# Shaping an antibody against a RelE/ParE family toxin

The target is a RelE/ParE family toxin from a type II toxin-antitoxin system of Myxococcota. The site is largely helical, with neighbouring strand and loop residues.

Target sequence: MKRTLRVLPDAEAELQSAAMWYEEKRRGLGIEFVAVVDRAFQSVLENPEACPVWRPDRPYRKRLLKRFPYVVFFSVDAATVEIVAVAHAKRRPGYWLDRRR

Starting antibody Fv: VH: EVQLVESGPALVKPTQTLTLTCSFSGFSFRPIFNYVSWIRQPPGKALEWLALININKGSDYITYSSSLKTRLTISKDTSKSQVVLTMTNMDPVDTATYYCARYELKLDELLLGLNLWGRGTLVTVSS VL: QPVLTQPPSASGTPGQRVTISCSGSSSNFGDLYVSWYQQVPGTAPKLLIYGDNNRPSGVPDRFSGSKSATSASLAISGLQSEDEADYYCAAQENGFFGSMVFGGGTKLTVL

In silico complex, binder last:
């Protein structure tokens, strides 16, 4: 059975805010950002175990985005890939850990 | 293969609340940036955008027409593949064909538009 | 919120080129993305142009769009009788996640 992709509300908000920020910098850049994120989400959904574990003691994996200084953090179980953050690389590591409450 | 179908009452009395349902089918699951929008068109008049909601599981991202915001509520039931619009305090000027349409960002085409429309449903508000 | 102004009508003869304008009232119109819709009377609108100047699959290349800081244009070359329809421009507010505004529409008559 294929896994479902679920994006947490805060991760979706981060994605939208970043896309709008890039679009204000240069027309079309936010669309390019969305394209890179969507490709990353599909790649993660297709083969989540190919992505490195973020930390050995935490059940999260990471996927670096091409071209943009962002990292996708997610968890995976038998049924679901859950995107917990679309994080700027300079944000405090693990700031998103409280989201899965 | 992808379809949207509007349903709801053809006739509504003034002051009543209108409830419209958009049923969508044939959609492949997409993680984000997949929306349903409602648009109306009074007979012989211009298109007017009403509201937008994402159809992904999880969070609701909702935007309303600023002029009609106090009268509109949009929601989704992803288990039924449905979007629901309610509009309160209907008036004869609200007589229109109501459409639901898909708005998406499609990466391989950079699509930024209402790329798939339902057939529309005429709602008459009789005095 | 931007106001999009279109001429109420346009006309041409088969084989000619017709241009339909869409003027934006807001100072940020140049930053907005414009789409165009064709509506044959009695039917739902159909997306014709998106992202200012892109055609979806299945739309003939005789339809083209252009955009400036204050206006957008739809051009139809090689006009055909089946092009007789209403044409609407639309724009997203605040980039591409905000609300949408439609122009008043242009009725194109093919003589």
């Amino acid at each position: 059975m294929k896994r479902t992709l679920r994006v947490l509300p805060d991760a979706e908000a981060e994605l939208q805010s970043a896309a709008m920020w890039y679009e204000e910098k240069r027309r079309g850049l936010g669309i390019e950002f969305v394209a890179v994120v969507d490709r990353a989400f599909q790649s993660v959904l297709e083969n989540p175990e190919a992505c490195p574990v973020w930390r050995p003691d935490r059940p999260y994996r990471k996927r670096l985005l091409k071209r943009f200084p962002y990292v996708v953090f997610f968890s995976v179980d038998a049924a679901t890939v859950e995107i917990v953050a679309v994080a700027h690389a300079k944000r405090r590591p693990g700031y998103w850990l409280d989201r899965r409450r | 293969e992808v379809q949207l179908v509007e349903s709801g009452p053809a006739l509504v009395k003034p002051t009543q609340t209108l409830t419209l349902t958009c049923s969508f089918s044939g959609f492949s699951f997409r993680p984000i940036f997949n929306y349903v929008s409602w648009i109306r068109q009074p007979p012989g008049k211009a298109l007017e955008w009403l509201a937008l909601i994402n159809i992904n599981k999880g969070s609701d991202y909702i935007t309303y027409s600023s002029s009609l915001k106090t009268r509109l509520t949009i929601s989704k039931d992803t288990s039924k593949s449905q979007v629901v619009l309610t509009m309160t305090n209907m008036d004869p000027v609200d007589t229109a064909t109501y459409y639901c349409a898909r708005y998406e960002l499609k990466l391989d085409e950079l699509l930024l538009g209402l790329n798939l429309w339902g057939r529309g449903t005429l709602v008459t508000v009789s005095s | 919120q931007p106001v999009l102004t279109q001429p109420p009508s346009a006309s041409g003869t088969p084989g000619q080129r017709v241009t339909i304008s869409c003027s934006g009232s807001s100072s940020n119109f140049g930053d907005l993305y414009v789409s165009w819709y064709q509506q044959v009377p009695g039917t739902a609108p159909k997306l014709l142009i998106y992202g200012d100047n892109n055609r979806p699959s299945g739309v003939p290349d005789r339809f083209s769009g252009s955009k400036s800081a204050t206006s957008a244009s739809l051009a139809i070359s090689g006009l055909q009788s089946e092009d007789e329809a209403d044409y609407y421009c639309a724009a997203q507010e605040n980039g591409f996640f905000g609300s949408m505004v439609f122009g008043g529409g242009t009725k194109l008559t093919v003589l």

All structures and binding effects here are computed, not observed. HC and LC mark the antibody's heavy and light chains, each numbered sequentially, and unmarked residues are the target's. Each variant is built on and compared with the incumbent, the best design so far.

## Variant 1

HC Tyr61, in CDR-H2, rests on Gln16, while LC Gly30 grazes Arg27. Is binding lost with HC Tyr61 to Leu and LC Gly30 to Asp?

Prediction: No, it is preserved, and the incumbent stays. Leucine still reaches Gln16, so the ring seems dispensable at this stage. The aspartate forms no salt bridge with Arg27.

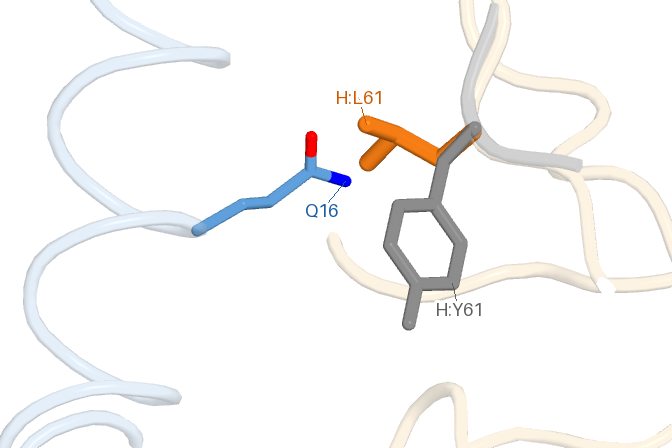
HC Tyr61 to Leu beside Gln16, old binder overlaid on the new pose, with the old side chain gray, the new orange and target residues blue. Each close-up shows one of several predicted models, with close polar atoms joined by dashes; the description keeps to bonds found in a majority of the models.

## Variant 2

HC Phe33, in CDR-H1, lies against Leu15, Gln16 and Val34. HC Lys57 skims Thr4, HC Tyr61 meets Gln16, and HC Leu107 meets Asp38. Do HC Phe33 to Tyr, Lys57 to Asn, Tyr61 to Ile and Leu107 to Asp hurt or help?

Prediction: Neither, so the incumbent stays. The tyrosine keeps Leu15 and Val34, the isoleucine shifts to Glu12, and the aspartate loses contact. HC Ile32 picks up Asp38, perhaps compensating.

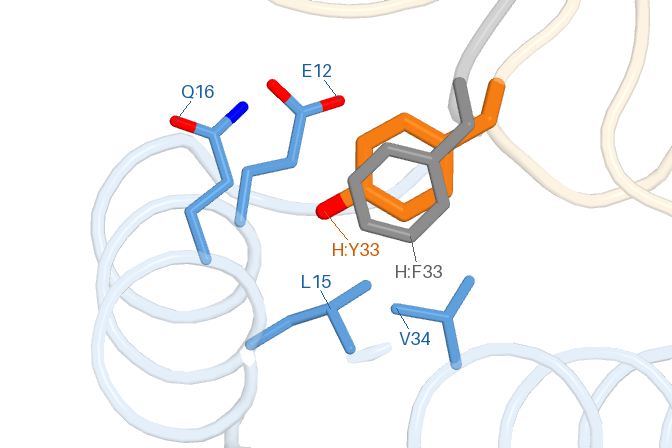
HC Phe33 to Tyr with Glu12, Leu15, Gln16 and Val34.

## Variant 3

HC Pro31 touches Leu5, whereas LC Pro56 has no lasting contact. Would we anticipate weaker binding from HC Pro31 to Ile with LC Pro56 to Ala?

Prediction: No, comparable binding, and neither is kept. The isoleucine trades Leu5 for Phe41, plausibly an even hydrophobic exchange.

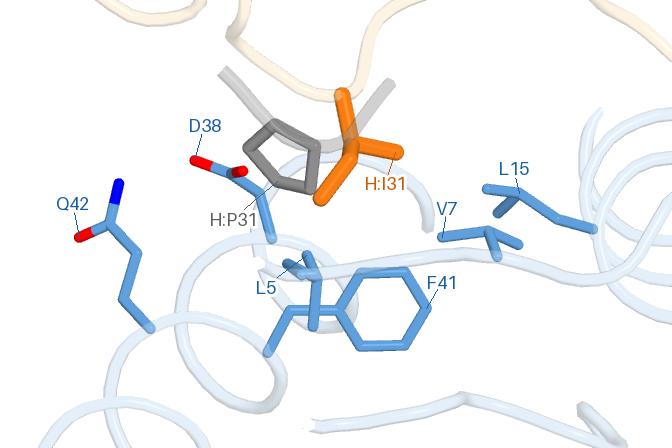
HC Pro31 to Ile with Leu5, Phe41 and their neighbours.

## Variant 4

LC Tyr33, in CDR-L1, hydrogen-bonds to Glu23 and the Gly28 backbone and lies against Arg27 and Ile31. HC Leu110 and HC Leu112 also cover Ile31, and HC Ser59 brushes Pro9 and Glu12. Do LC Tyr33 to Thr and HC Ser59 to Met, Leu110 to Lys and Leu112 to Tyr reduce affinity?

Prediction: Yes, affinity seems to decrease, and the variant is dropped. No reliable pose emerges. Disturbing several partners of hydrophobic Ile31 may be responsible, but no mutation can be singled out.

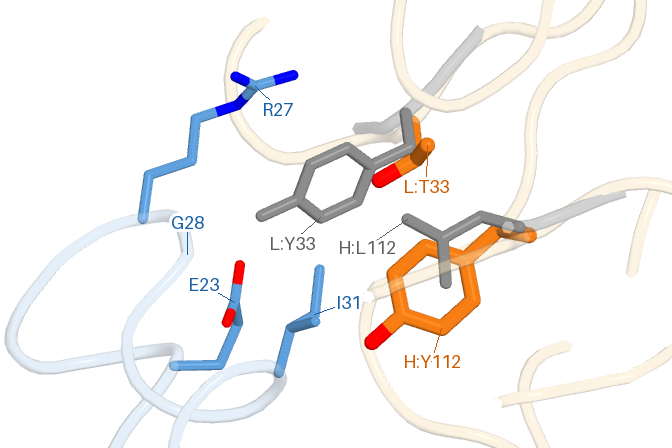
LC Tyr33 to Thr and HC Leu112 to Tyr, overlaid on the earlier pose, with Glu23, Arg27, Gly28 and Ile31.

## Variant 5

HC Phe33 spans Leu15, Gln16 and Val34. Suppose we swap in HC Phe33 to Ser alone: is that an upgrade?

Prediction: No, a downgrade, so phenylalanine stays. The model cannot place this binder with confidence. Small, polar serine probably cannot cover the hydrophobic patch that either aromatic ring reached.

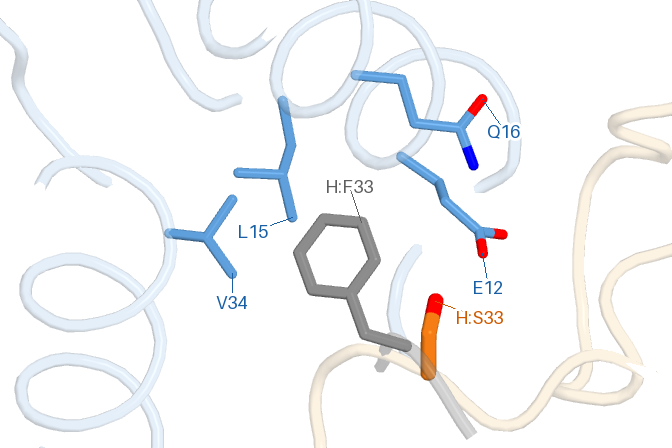
HC Phe33 to Ser with Glu12, Leu15, Gln16 and Val34.

## Variant 6

LC Asp31, in CDR-L1, only brushes Arg27, and HC Phe29 makes no steady contact. Do LC Asp31 to Arg and HC Phe29 to Val strengthen the hold?

Prediction: Yes, modelled binding strengthens, giving a new incumbent. The arginine hydrogen-bonds to the backbone of Glu23 and Glu24. A long, positive donor should suit this acidic helix end, although the valine, still out of contact, may contribute indirectly.

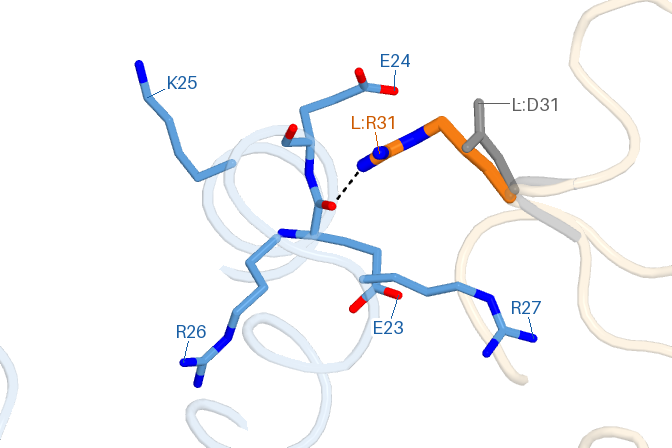
LC Asp31 to Arg beside the stretch from Glu23 to Arg27.

## Variant 7

In CDR-H3, HC Leu107 touches Asp38 and HC Asp108 has no stable partner. Nor do LC Glu93 and LC Gly95 in CDR-L3. Is binding lost with HC Leu107 to Arg, HC Asp108 to Glu, LC Glu93 to Gly and LC Gly95 to Pro?

Prediction: No, it improves, and all four are carried forward. The arginine lies against Asp38 and Gln42, the longer glutamate forms a salt bridge with Arg39, and the proline settles on Glu23 and Ile31. Proline may also stiffen its loop, but the credit cannot be divided.

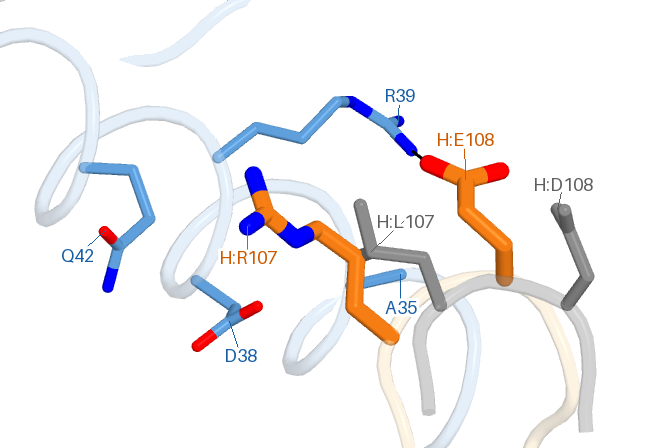
HC Leu107 to Arg and Asp108 to Glu with Ala35, Asp38, Arg39 and Gln42.

## Variant 8

HC Asn56 hydrogen-bonds to Glu12, and HC Leu110 contacts Ile31 and Ala35. Do HC Asn56 to Ser and Leu110 to Tyr hurt or help?

Prediction: They help, and this becomes the incumbent. Serine keeps the Glu12 bond, while tyrosine moves onto Val34. LC Asn94 gains hydrogen bonds to Glu24 and the Met20 backbone, so the benefit may partly be indirect.

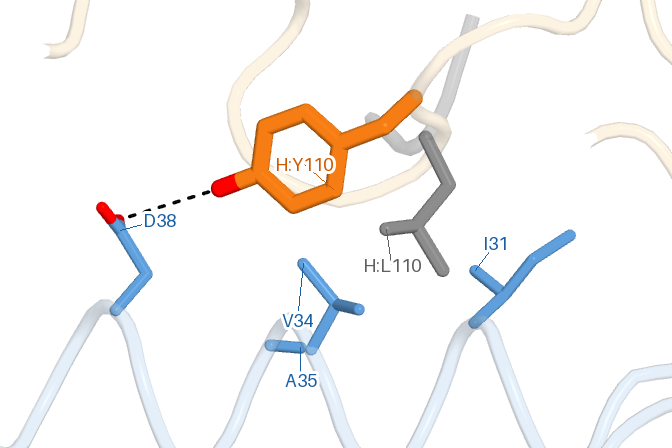
HC Leu110 to Tyr with Ile31, Val34, Ala35 and Asp38.

## Variant 9

HC Pro31 sits on Leu5, and LC Pro95 on Glu23 and Ile31. Would we anticipate weaker binding from HC Pro31 to Ala with LC Pro95 to Ile?

Prediction: Yes, much weaker, so both prolines stay. Alanine retains Leu5, but the isoleucine leaves the target, and HC Ile32 loses Val7 and Glu12. Since replacing HC Pro31 was tolerated earlier, the LC proline and its loop shape are the likelier, though unproven, explanation.

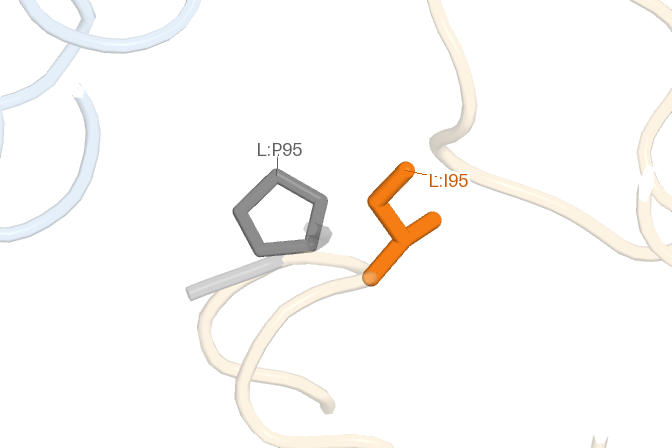
LC Pro95 to Ile, old binder overlaid on the new pose, with no target residue near enough to draw.

## Variant 10

HC Ile32 nestles among Val7, Glu12, Leu15 and Phe41, and HC Ser56 bonds to Glu12. Do HC Ile32 to Leu and Ser56 to Arg reduce affinity?

Prediction: Yes, affinity seems to fall, and the incumbent stands. The arginine gains a Glu12 salt bridge and a bond to the Val7 backbone. However, leucine misses Val7 and HC Asn54 loses its Glu12 bond, which may cost more than the charge pair returns.

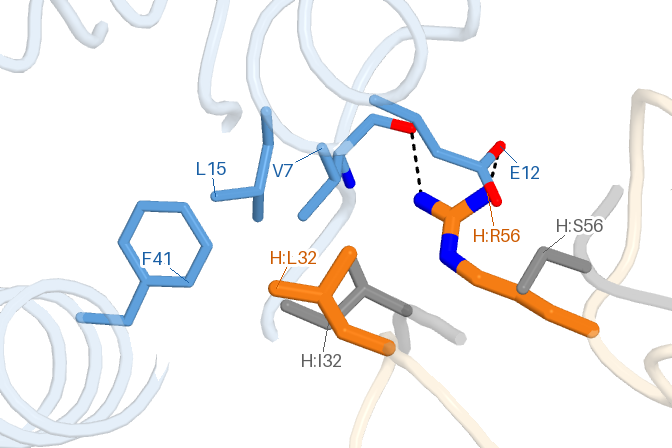
HC Ile32 to Leu and Ser56 to Arg with Val7, Glu12, Leu15 and Phe41.

## Variant 11

HC Tyr61 now covers Gln16 and Met20, and the LC Leu32 backbone bonds to Arg27. LC Tyr33 and LC Asn94 hydrogen-bond along the stretch from Met20 to Gly28. Suppose we try HC Tyr61 to Trp with LC Leu32 to Gln, Tyr33 to Ile and Asn94 to His: is that an upgrade?

Prediction: No, a steep downgrade, and none is kept. There is no trustworthy pose to inspect. Isoleucine cannot supply the tyrosine's side-chain hydrogen bonds, which is one possible cause among several.

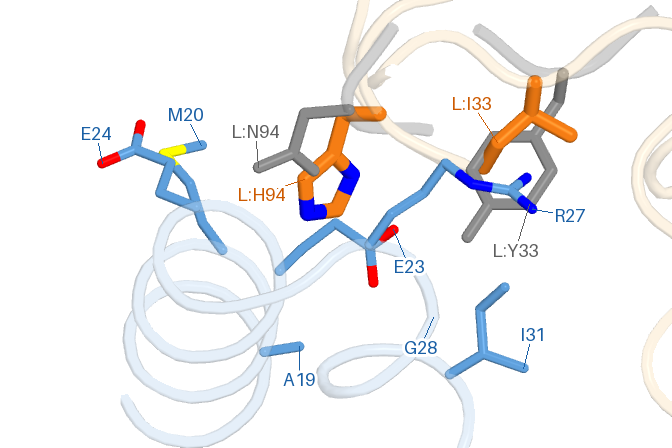
LC Tyr33 to Ile and Asn94 to His with Met20, Glu23, Glu24, Arg27, Gly28 and Ile31.

## Variant 12

HC Ser59 skims Glu12, while HC Tyr61 spans Gln16 and Met20. Do HC Ser59 to Gly and Tyr61 to Val strengthen the hold?

Prediction: No, modelled binding weakens, so the incumbent remains. Valine reaches Gln16 but not Met20, and CDR-H1 loses Leu5 and Val7. Size at HC position 61 may matter more now that Met20 is engaged, though glycine could also loosen the loop.

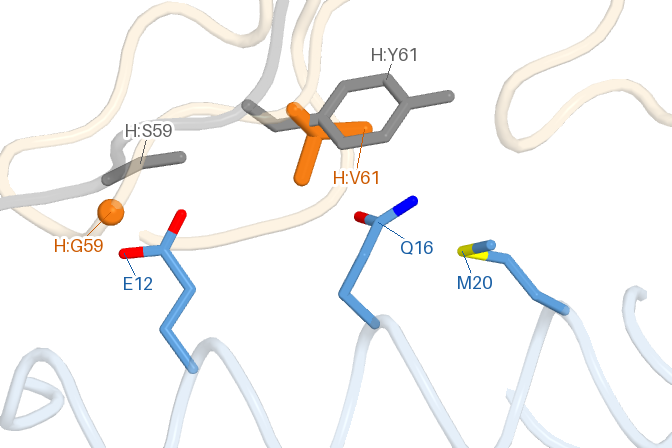
HC Tyr61 to Val and Ser59 to Gly with Glu12, Gln16 and Met20.

## Variant 13

HC Tyr35 hydrogen-bonds to Gln16, which HC Tyr61 also touches. Is binding lost with HC Tyr35 to Leu and Tyr61 to His?

Prediction: Yes, it declines, and both tyrosines stay. Leucine loses contact, histidine merely grazes Gln16, and LC Asn94 drops its Met20 and Glu24 bonds. Gln16 apparently benefits from a polar partner plus nearby packing.

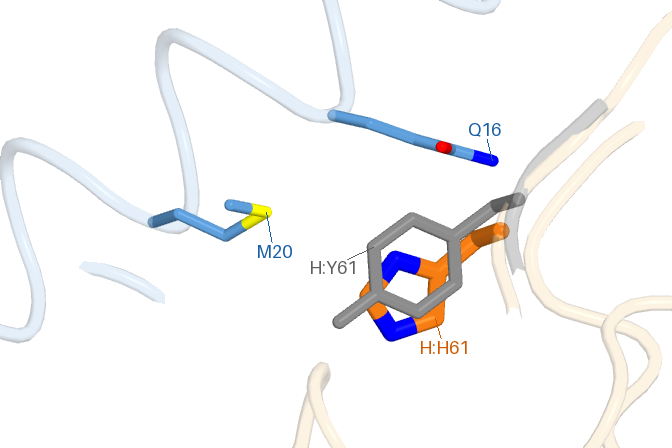
HC Tyr61 to His with Gln16 and Met20.

## Variant 14

HC Arg30 brushes Asp38. HC Phe33 covers Leu15, Gln16 and Val34, and its backbone bonds to Glu12. Do HC Arg30 to Ser and Phe33 to Tyr hurt or help?

Prediction: They hurt badly and are discarded. The serine is out of contact, and the tyrosine gives up Leu15 and the Glu12 bond. Tyrosine was tolerated in variant 2, so the cause may be the lost arginine or the changed surroundings.

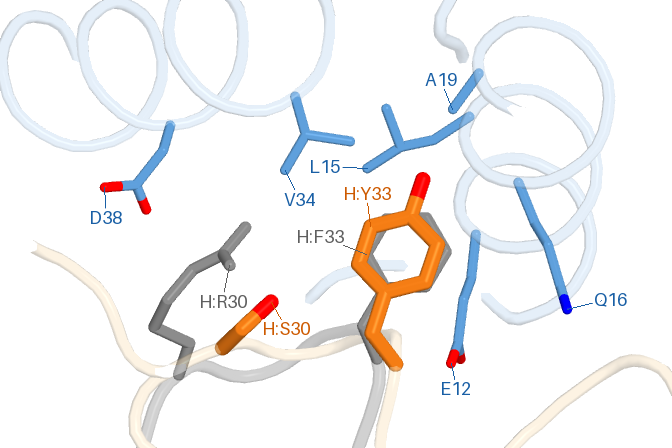
HC Phe33 to Tyr and Arg30 to Ser with Glu12, Leu15, Gln16, Val34 and Asp38.

## Variant 15

LC Phe97, in CDR-L3, leans on Met20. Would we anticipate weaker binding from LC Phe97 to Thr?

Prediction: No, better binding, and the mutation is kept. Threonine hardly touches Met20, so its contacts do not explain the gain.

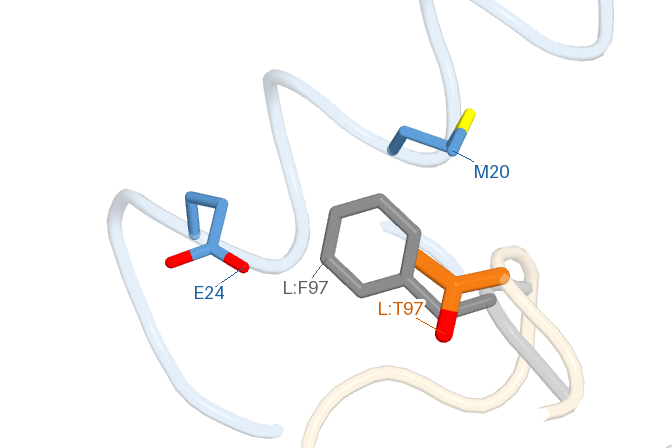
LC Phe97 to Thr with Met20 and Glu24.

## What the target wants

Variant 15 is the best overall, predicted to bind far better than the start. It carries the mutations of variants 6, 7, 8 and 15.

Final sequence: VH: EVQLVESGPALVKPTQTLTLTCSFSGFSVRPIFNYVSWIRQPPGKALEWLALINISKGSDYITYSSSLKTRLTISKDTSKSQVVLTMTNMDPVDTATYYCARYELKREEYLLGLNLWGRGTLVTVSS VL: QPVLTQPPSASGTPGQRVTISCSGSSSNFGRLYVSWYQQVPGTAPKLLIYGDNNRPSGVPDRFSGSKSATSASLAISGLQSEDEADYYCAAQGNPFTGSMVFGGGTKLTVL

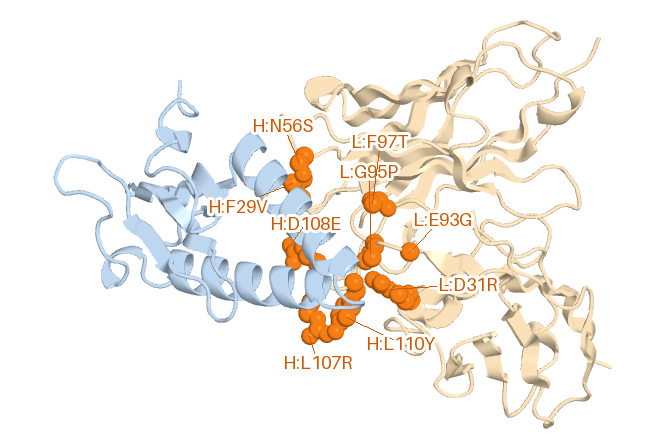
The final complex, target pale blue and binder pale orange, with side chains changed from the start as orange spheres.

The predictions favor hydrophobic cover for Leu5, Val7, Leu15, Ile31 and Val34, supplied by HC Pro31, Ile32, Phe33 and Leu112 and by LC Pro95 and Phe96. They favor small hydrogen-bond donors at Glu12 (HC Asn54 and Ser56) and tyrosines around Gln16 and Met20 (HC Tyr35 and Tyr61).

From Glu23 to Gly28, they favor the hydrogen bonds of LC Arg31, Tyr33 and Asn94, while LC Asp52 pairs with Arg27. The contacts gained at HC positions 107, 108 and 110 are not prominent in the final model, so those choices are less certain.

The predictions disfavor serine at HC position 33 and, less directly, replacing LC Tyr33 or LC Pro95. They also caution against adding a salt bridge at the expense of existing bonds, or keeping a large ring such as LC Phe97 merely because it touches the target.